Q: The target is a metallo-beta-lactamase domain-containing protein from the Terrabacteria group: MKLTENIYLVGGGPFGLSHEFDSSIYLVDCGNDFVLIDTGAGIDTYKIIDNVKKDGLNPEKISYIFLTHSHADHSSGAAELQKKLGAEVCISEIEADLLSSDDEKKLQLDVAKRSGLYSPDYTFKPCKASKLLKHNALIKVGKFTFRSIVVPGHSKGSICYYAELPEGKTLFTGDVVFFDGAIGLLNCEGSSLSDYREYINRIEDLNIEILLPGHFVFSLSNSDRHIKKAINSLRLLGIPKNFI

The starting nanobody, numbered sequentially along its chain, is: QVQLVESGGGSVQAGGSLRLSCAASGNTSSIEVMGWFRQGPGKEREGVASIDLESGGKYYTDSVKGRFTISQDNAKNTIYLQMNSLKPEDTAMYFCAGLVQRPLGVFSVYYEYYWGRGTQVTVSS

A model of the two together, with the target as the first chain:
């Protein structure tokens, strides 16, 4: 589904675009090359490729896969897509060990299955990343440059990907910040409200036009208001709006 | 439960100083952030300053930056607000507050405020 001149939504379970366990999956048309943002849960991953084709795009042009973090609903499709497309898989250096792990306890997938978030027979598909990103790394893809902004809070190595596109300043936030300033705090290891308060200012002064989160509604104009609302809710004893 | 008790309020002339204290008792290890709200005559309650008890990160509302300092003494489970260069517009009831994160489900959370009874600060011209 085309969202803007250069941005497509090519997966997402709640949108009915791909498997029900998938987070939102974006594609950026960078000219000769494409970027895919996240990969879903690794179930029926061919649907992501089919959506790219249905939008009139050549999937073989996907040269980079940018992972926002290692949680299964975002990253478990990465290994299959890396193999099929020859794309370079990028993630924070902080989350690389989780991405490559098959230990369900380390991934907290055992708890997620017991809670009913995933079916009991679901398995995470490990991936070895091609590039490990530091905070403020710059990645040029075709005609655009992406900046990796590490914002701990949802996970230790969560990345917001920033780009200055012709349609406006764009932020792919994964599960860091959502529409209306909601945050992605979990009651699990690696998620921390203290980290949110310490690091959320890393996205404060971007003046973004376009917000593309890993879940729920996206926003295509005047989107800096969502970032400001999240930041303000984390200051002066504010109660942050949480995504679940 | 968490209990918060303020002290150090009073009357002072403009340009003067006061130091507020807030002592926390009960299940204090569950408190993520502490700080101060104030409510002036005919005004809504507003945040003044906060401190993250783990990281030490501090925030101030714009009207008090450079004049007020929040600090903590973890050995006494106490936070302080040093208020310098006081102005008549700082006149308010000052409330200590604590923010506690609680589990709601397996991965979900909610937040709970704990409030002190307040201490009056009056700044005369």
């Amino acid at each position: 589904m085309k969202l803007t001149e250069n941005i497509y939504l090519v997966g997402g379970g709640p949108f009915g675009l791909s498997h029900e366990f998938d987070s939102s999956i974006y594609l950026v048309d960078c000219g000769n090359d494409f970027v895919l943002i996240d990969t879903g849960a690794g179930i029926d991953t061919y649907k992501i490729i089919d959506n790219v084709k249905k939008d009139g795009l050549n999937p073989e042009k996907i040269s980079y896969i940018f992972l926002t973090h290692s949680h299964a609903d975002h990253s478990s499709g990465a290994a299959e897509l890396q193999k099929k497309l020859g794309a370079e898989v990028c993630i924070s250096e902080i989350e690389a060990d989780l991405l490559s792990s098959d230990d369900e306890k380390k991934l907290q997938l055992d708890v997620a299955k017991r809670s009913g978030l995933y079916s009991p027979d679901y398995t995470f598909k490990p991936c070895k990343a091609s590039k490990l990103l530091k905070h403020n790394a710059l990645i040029k893809v075709g005609k655009f440059t992406f900046r990796s902004i590490v914002v701990p809070g949802h996970s230790k190595g969560s990345i917001c990907y920033y780009a200055e596109l012709p349609e406006g300043k764009t932020l792919f936030t994964g599960d860091v910040v959502f529409f209306d300033g909601a945050i992605g705090l979990l009651n699990c290891e690696g998620s921390s409200l203290s980290d949110y308060r310490e690091y959320i200012n890393r996205i404060e002064d971007l003046n973004i036009e376009i917000l593309l989160p890993g879940h729920f509604v996206f926003s295509l104009s005047n989107s800096d208001r969502h970032i400001k609302k999240a930041i303000n809710s984390l200051r002066l004893l504010g109660i942050p709006k949480n995504f679940i | 439960q968490v209990q918060l008790v303020e002290s150090g309020g009073g009357s002072v002339q403009a340009g003067g100083s006061l130091r507020l204290s807030c002592a926390a008792s009960g299940n204090t290890s569950s408190i993520e952030v502490m700080g101060w709200f104030r409510q002036g005559p005919g005004k809504e309650r507003e945040g003044v300053a906060s401190i993250d008890l783990e990281s030490g990160g501090k925030y101030y509302t714009d009207s008090v930056k450079g004049r007020f300092t929040i600090s903590q003494d973890n050995a006494k489970n106490t936070i302080y607000l040093q208020m310098n260069s006081l102005k008549p517009e700082d006149t308010a009831m000052y409330f200590c507050a604590g923010l506690v994160q609680r589990p709601l489900g397996v991965f979900s959370v909610y937040y709970e405020y704990y409030w002190g009874r307040g201490t009056q600060v009056t700044v005369s011209s």

A: All structures and binding effects here come from computation, not measurement.

Q: What does S50M+F107Q do, in the nanobody's CDR2 and CDR3?

A: Computed binding goes down sharply. In the starting design, S50 hydrogen-bonds to the backbone of target L236, while F107 lies against target V111, A112, L117 and C188. Methionine probably crowds the first site, and polar glutamine seems ill suited to the second. The mutant has no reliable docked structure, however, and the two effects cannot be separated.

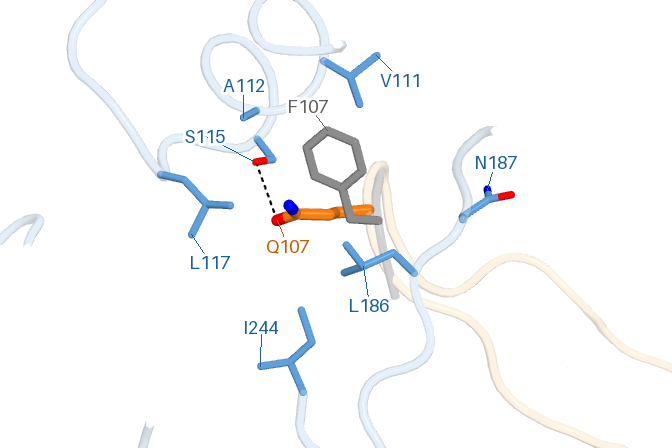
F107Q near target V111, A112, L117 and N187, with the old side chain gray, the new one orange and target residues blue. Dashes in these pictures mark polar contacts in a single prediction; the text counts only contacts that most of the models share.

Q: How does S50G+Y113E fare?

A: It is predicted to bind more weakly than the start. Glycine gives up the serine's hydrogen bond and only grazes target L237. In CDR3, E113 still touches target I239 but loses the tyrosine's packing and hydrogen bond with L237. Binder L99 gains contact with I239. The missing serine hydroxyl or a charge beside nonpolar residues could explain the decline.

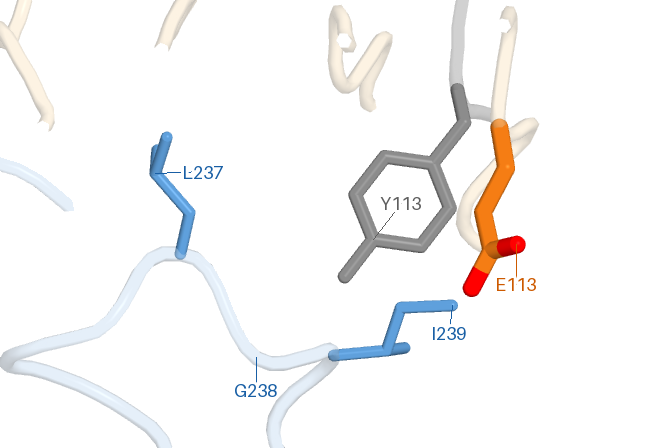
Y113E beside target L237, G238 and I239.

Q: And S50H+Q101P+F107Y+V109I?

A: Computed binding goes far down, and the nanobody cannot be placed with any certainty. The substitutions affect S50's hydrogen bond, Q101's faint contact with target L185 and L193, F107's nonpolar site, and V109's packing against target L185 and N187. Crowding by histidine is plausible, but no single cause is established.

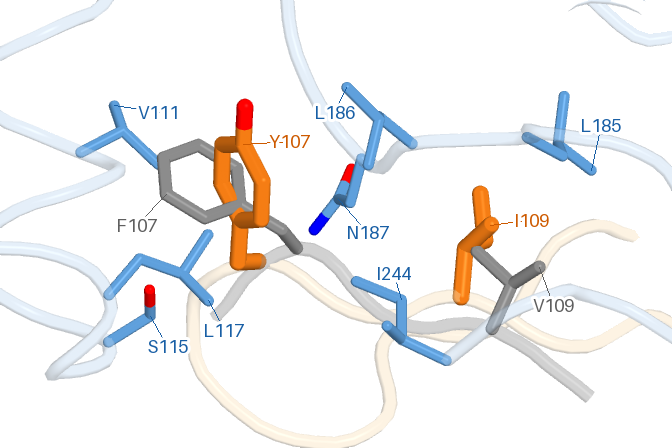
F107Y+V109I among target V111, L117, L185 and N187.

Q: What about Y111F, in CDR3?

A: This mutant is predicted to bind more tightly and becomes the current lead. Phenylalanine keeps the tyrosine's contacts with target L185, L193, I239 and P240. These are all nonpolar, so removing a hydroxyl with no target partner probably lowers the cost of burying the ring. In CDR2, S50 also gains a hydrogen bond to target R197, and E54 one to target S194.

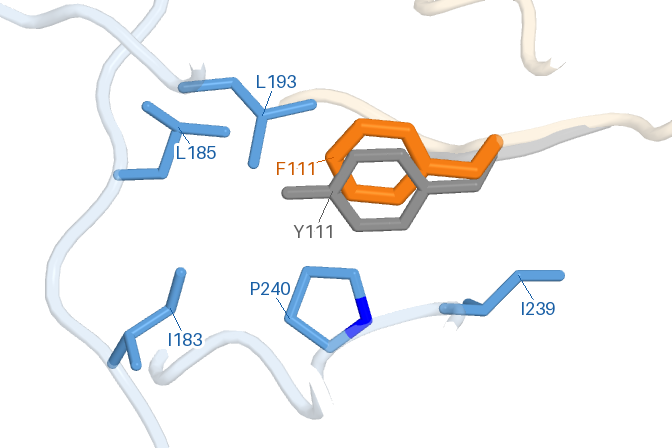
Y111F among target L185, L193, I239 and P240.

Q: What happens when S55T+Y113L is added?

A: Computed binding goes up, so both substitutions join the current lead. Position 55, in CDR2, stays marginal, brushing target S194 instead of E198. L113 keeps contact with target I239 but gives up the tyrosine's packing and hydrogen bond with L237, so those are evidently dispensable. Leucine may suit I239 better than glutamate does, though neither is tested alone. Elsewhere, S50 gains a hydrogen bond to the backbone of target R235, while E54 and Y59 lose some packing.

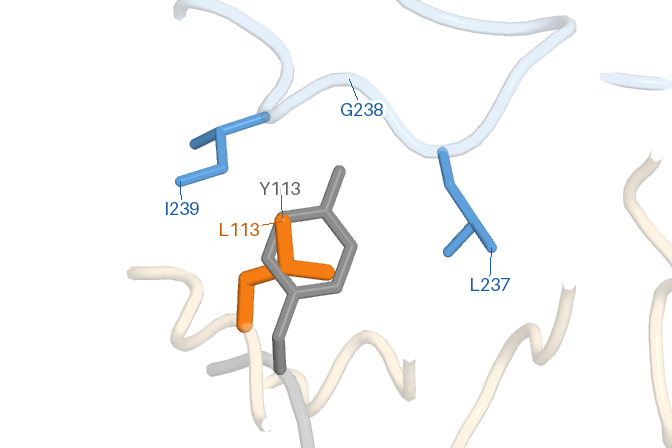
Y113L beside target L237, G238 and I239.

Q: What does V33W do, in CDR1?

A: It is predicted to bind much more weakly than the current lead. Valine rests against target R197 and L237, and tryptophan also reaches L193. But binder D52 loses its salt bridge to R197 and its packing with target S194, and S50 loses its bond to the R235 backbone. The bulky ring seems to disrupt a polar network worth more than the added contact.

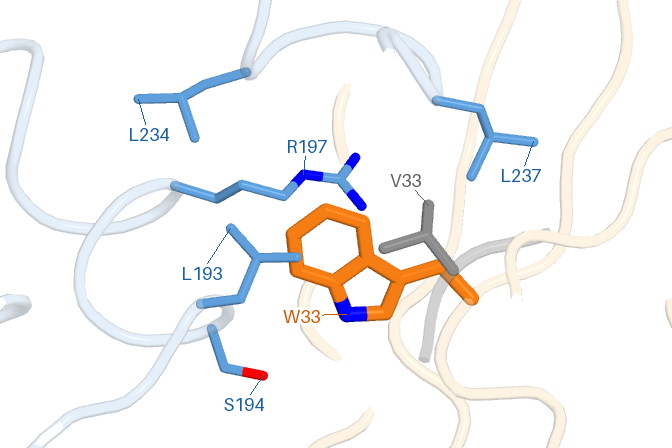
V33W near target L193, S194, R197 and L237.

Q: And D52N, in CDR2?

A: Computed binding goes down. Asparagine has nearly aspartate's shape and keeps the hydrogen bond to target S194, but without a negative charge it cannot form the salt bridge to R197. That is the likely cost, although S50 also shifts its backbone partner from target R235 to L236.

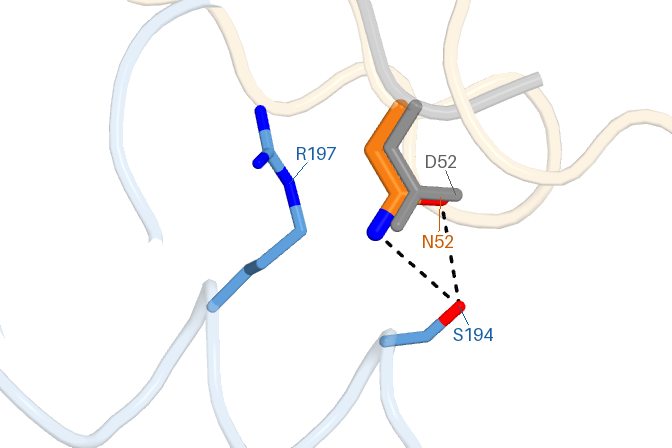
D52N facing target S194 and R197.

Q: How does I51E+D52N+F107D+L113F compare?

A: Computed binding goes down steeply, with no dependable model of the complex. The mutant includes D52N, already unfavorable alone, and puts a charge at F107's nonpolar site, which is probably costly. It also changes I51, which only skims target R197, and enlarges the side chain next to target I239. Their separate contributions are unknown.

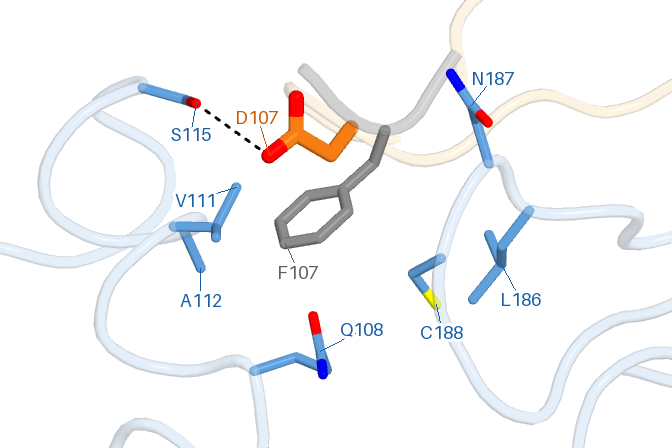
F107D near target V111, A112, N187 and C188.

Q: What about E32Q+E54A+T55S+K58T, across CDR1 and CDR2?

A: Computed binding is essentially unchanged, and the current lead stays. Q32 has less contact with target L193 than the glutamate, and A54 loses the hydrogen bond to target S194. Position 55 remains on the fringe, and neither residue at 58 engages the target consistently. These positions appear tolerant, and E54's hydrogen bond seems to add little.

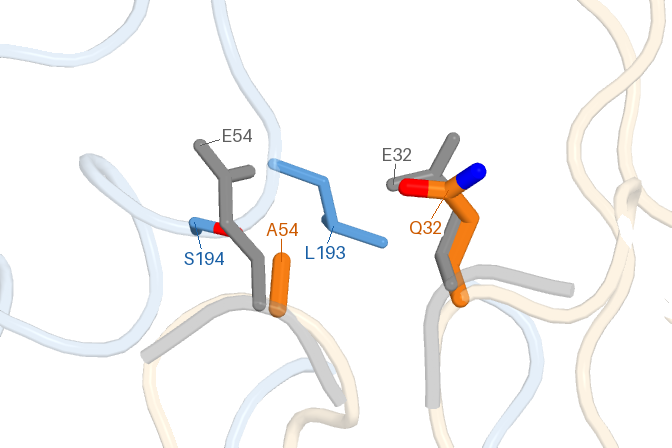
E32Q+E54A beside target L193 and S194.

Q: What does Q101F+F107Y do?

A: The pair is predicted to bind more weakly. F101 settles against target L185, which the glutamine hardly reaches. Y107 keeps the phenylalanine's contacts, and adds target L186 and a hydrogen bond to the backbone of target Q108. Binder V106 also gains a hydrogen bond, to target N187. These gains do not explain the decline, and either substitution could be responsible.

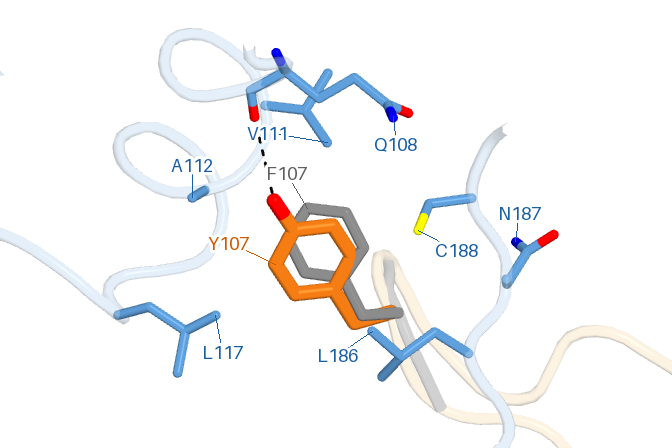
F107Y among target Q108, V111, A112, L117 and L186.

Q: And S50V?

A: Computed binding goes down by a large margin. In the current lead, serine hydrogen-bonds to target R197 and the R235 backbone. Valine lies against target L236 and L237 but can make neither bond. Methionine, glycine and histidine here also appear only in mutants predicted to bind more weakly, which suggests that the site needs both small size and a hydroxyl.

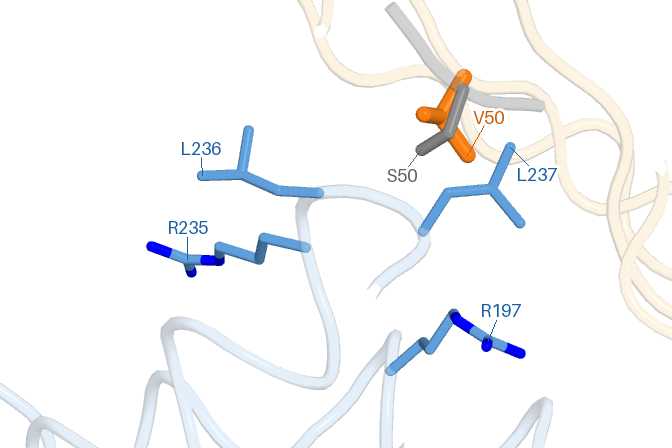
S50V near target R197, R235, L236 and L237.

Q: How does F107L fare?

A: It is predicted to bind about as tightly as the current lead and is not carried forward. Leucine keeps the contacts with target V111, A112, L117 and C188, adds S115, and preserves the backbone hydrogen bond with N187. Nonpolar bulk therefore seems sufficient here, without an aromatic ring.

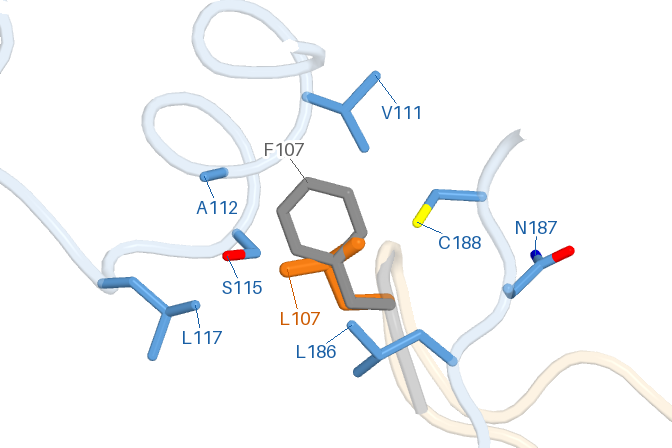
F107L among target V111, A112, S115, L117 and C188.

Q: What about Q101V+V106P+S108Y+F111L, all in CDR3?

A: Computed binding goes up, making this mutant the current lead. V101 makes firmer contact with target L185 than the glutamine. Proline at 106 touches target V111 instead of S115 and may stiffen the loop. Y108 extends the serine's contact with target I244 to L186 and F243. L111 keeps target P240 and trades L185 and I239 for N242. Framework residue F37 gains target L236 and G238, while V33 and S50 lose L237. Better coverage of nonpolar surface is a plausible reason, but the credit belongs to the whole set.

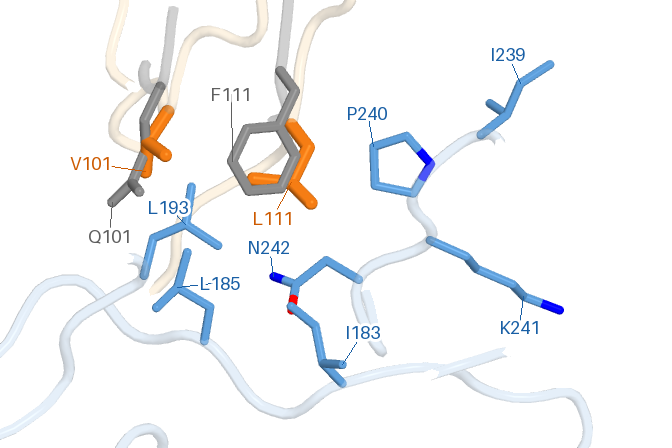
F111L+Q101V near target L185, L193, P240 and N242.

Q: And V33I+Y59G+P106R+L111M?

A: This mutant is predicted to bind far more weakly. In CDR2, glycine loses Y59's hydrogen bond to the backbone of target R197 and most of its contact with R197 and R235. R106 brings a positive charge close to target R114, where repulsion is likely. I33 swaps target L236 for L237, and M111 adds L185. In the framework, F37 loses L236 and G238, and G47 loses its backbone bond with L237. Y59G and P106R are the likeliest causes, though neither is isolated.

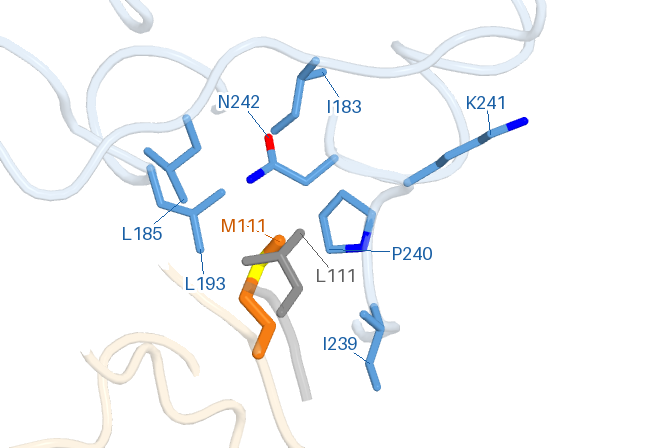
L111M near target L185, P240 and N242.

Q: Which design is best overall?

A: It is the one carrying S55T+Q101V+V106P+S108Y+Y111L+Y113L, which is predicted to bind far more tightly than the start, with a confidently modelled interface. Its sequence is: QVQLVESGGGSVQAGGSLRLSCAASGNTSSIEVMGWFRQGPGKEREGVASIDLETGGKYYTDSVKGRFTISQDNAKNTIYLQMNSLKPEDTAMYFCAGLVVRPLGPFYVYLELYWGRGTQVTVSS

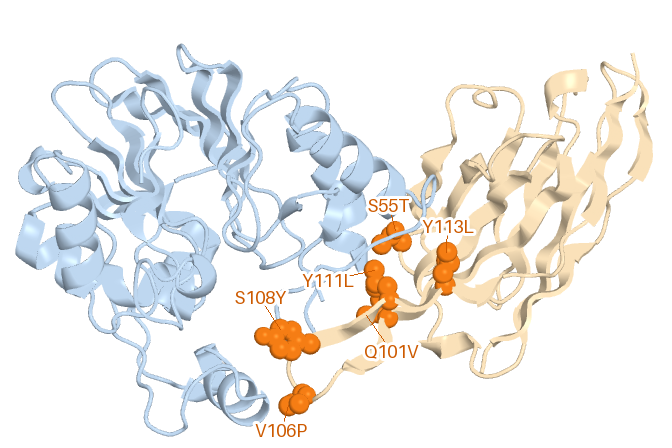
The final complex, with the target pale blue, the nanobody pale orange and side chains that differ from the start as orange spheres.

Q: What does this target want from a binder?

A: The predictions favor a polar network around target R197, with the small hydroxyl of S50, the negative charge of D52 and a compact V33 beside them. Y59 also appears worth keeping.

Along CDR3, they favor largely nonpolar side chains. Phenylalanine or leucine at 107 suits target V111, A112 and L117. Phenylalanine is preferred to tyrosine at binder position 111, near target P240. Leucine there, V101, P106, Y108 and L113 are supported only in combinations, and together they cover target V111, L185, L186 and much of the tail from I239 to I244. Binder positions 32, 54, 55 and 58 look tolerant.

The predictions argue against replacing S50, neutralizing D52 or putting a bulky ring at 33. Less certainly, they disfavor polar or charged residues at 107, a charge at 113, glycine at 59 and a positive charge near target R114.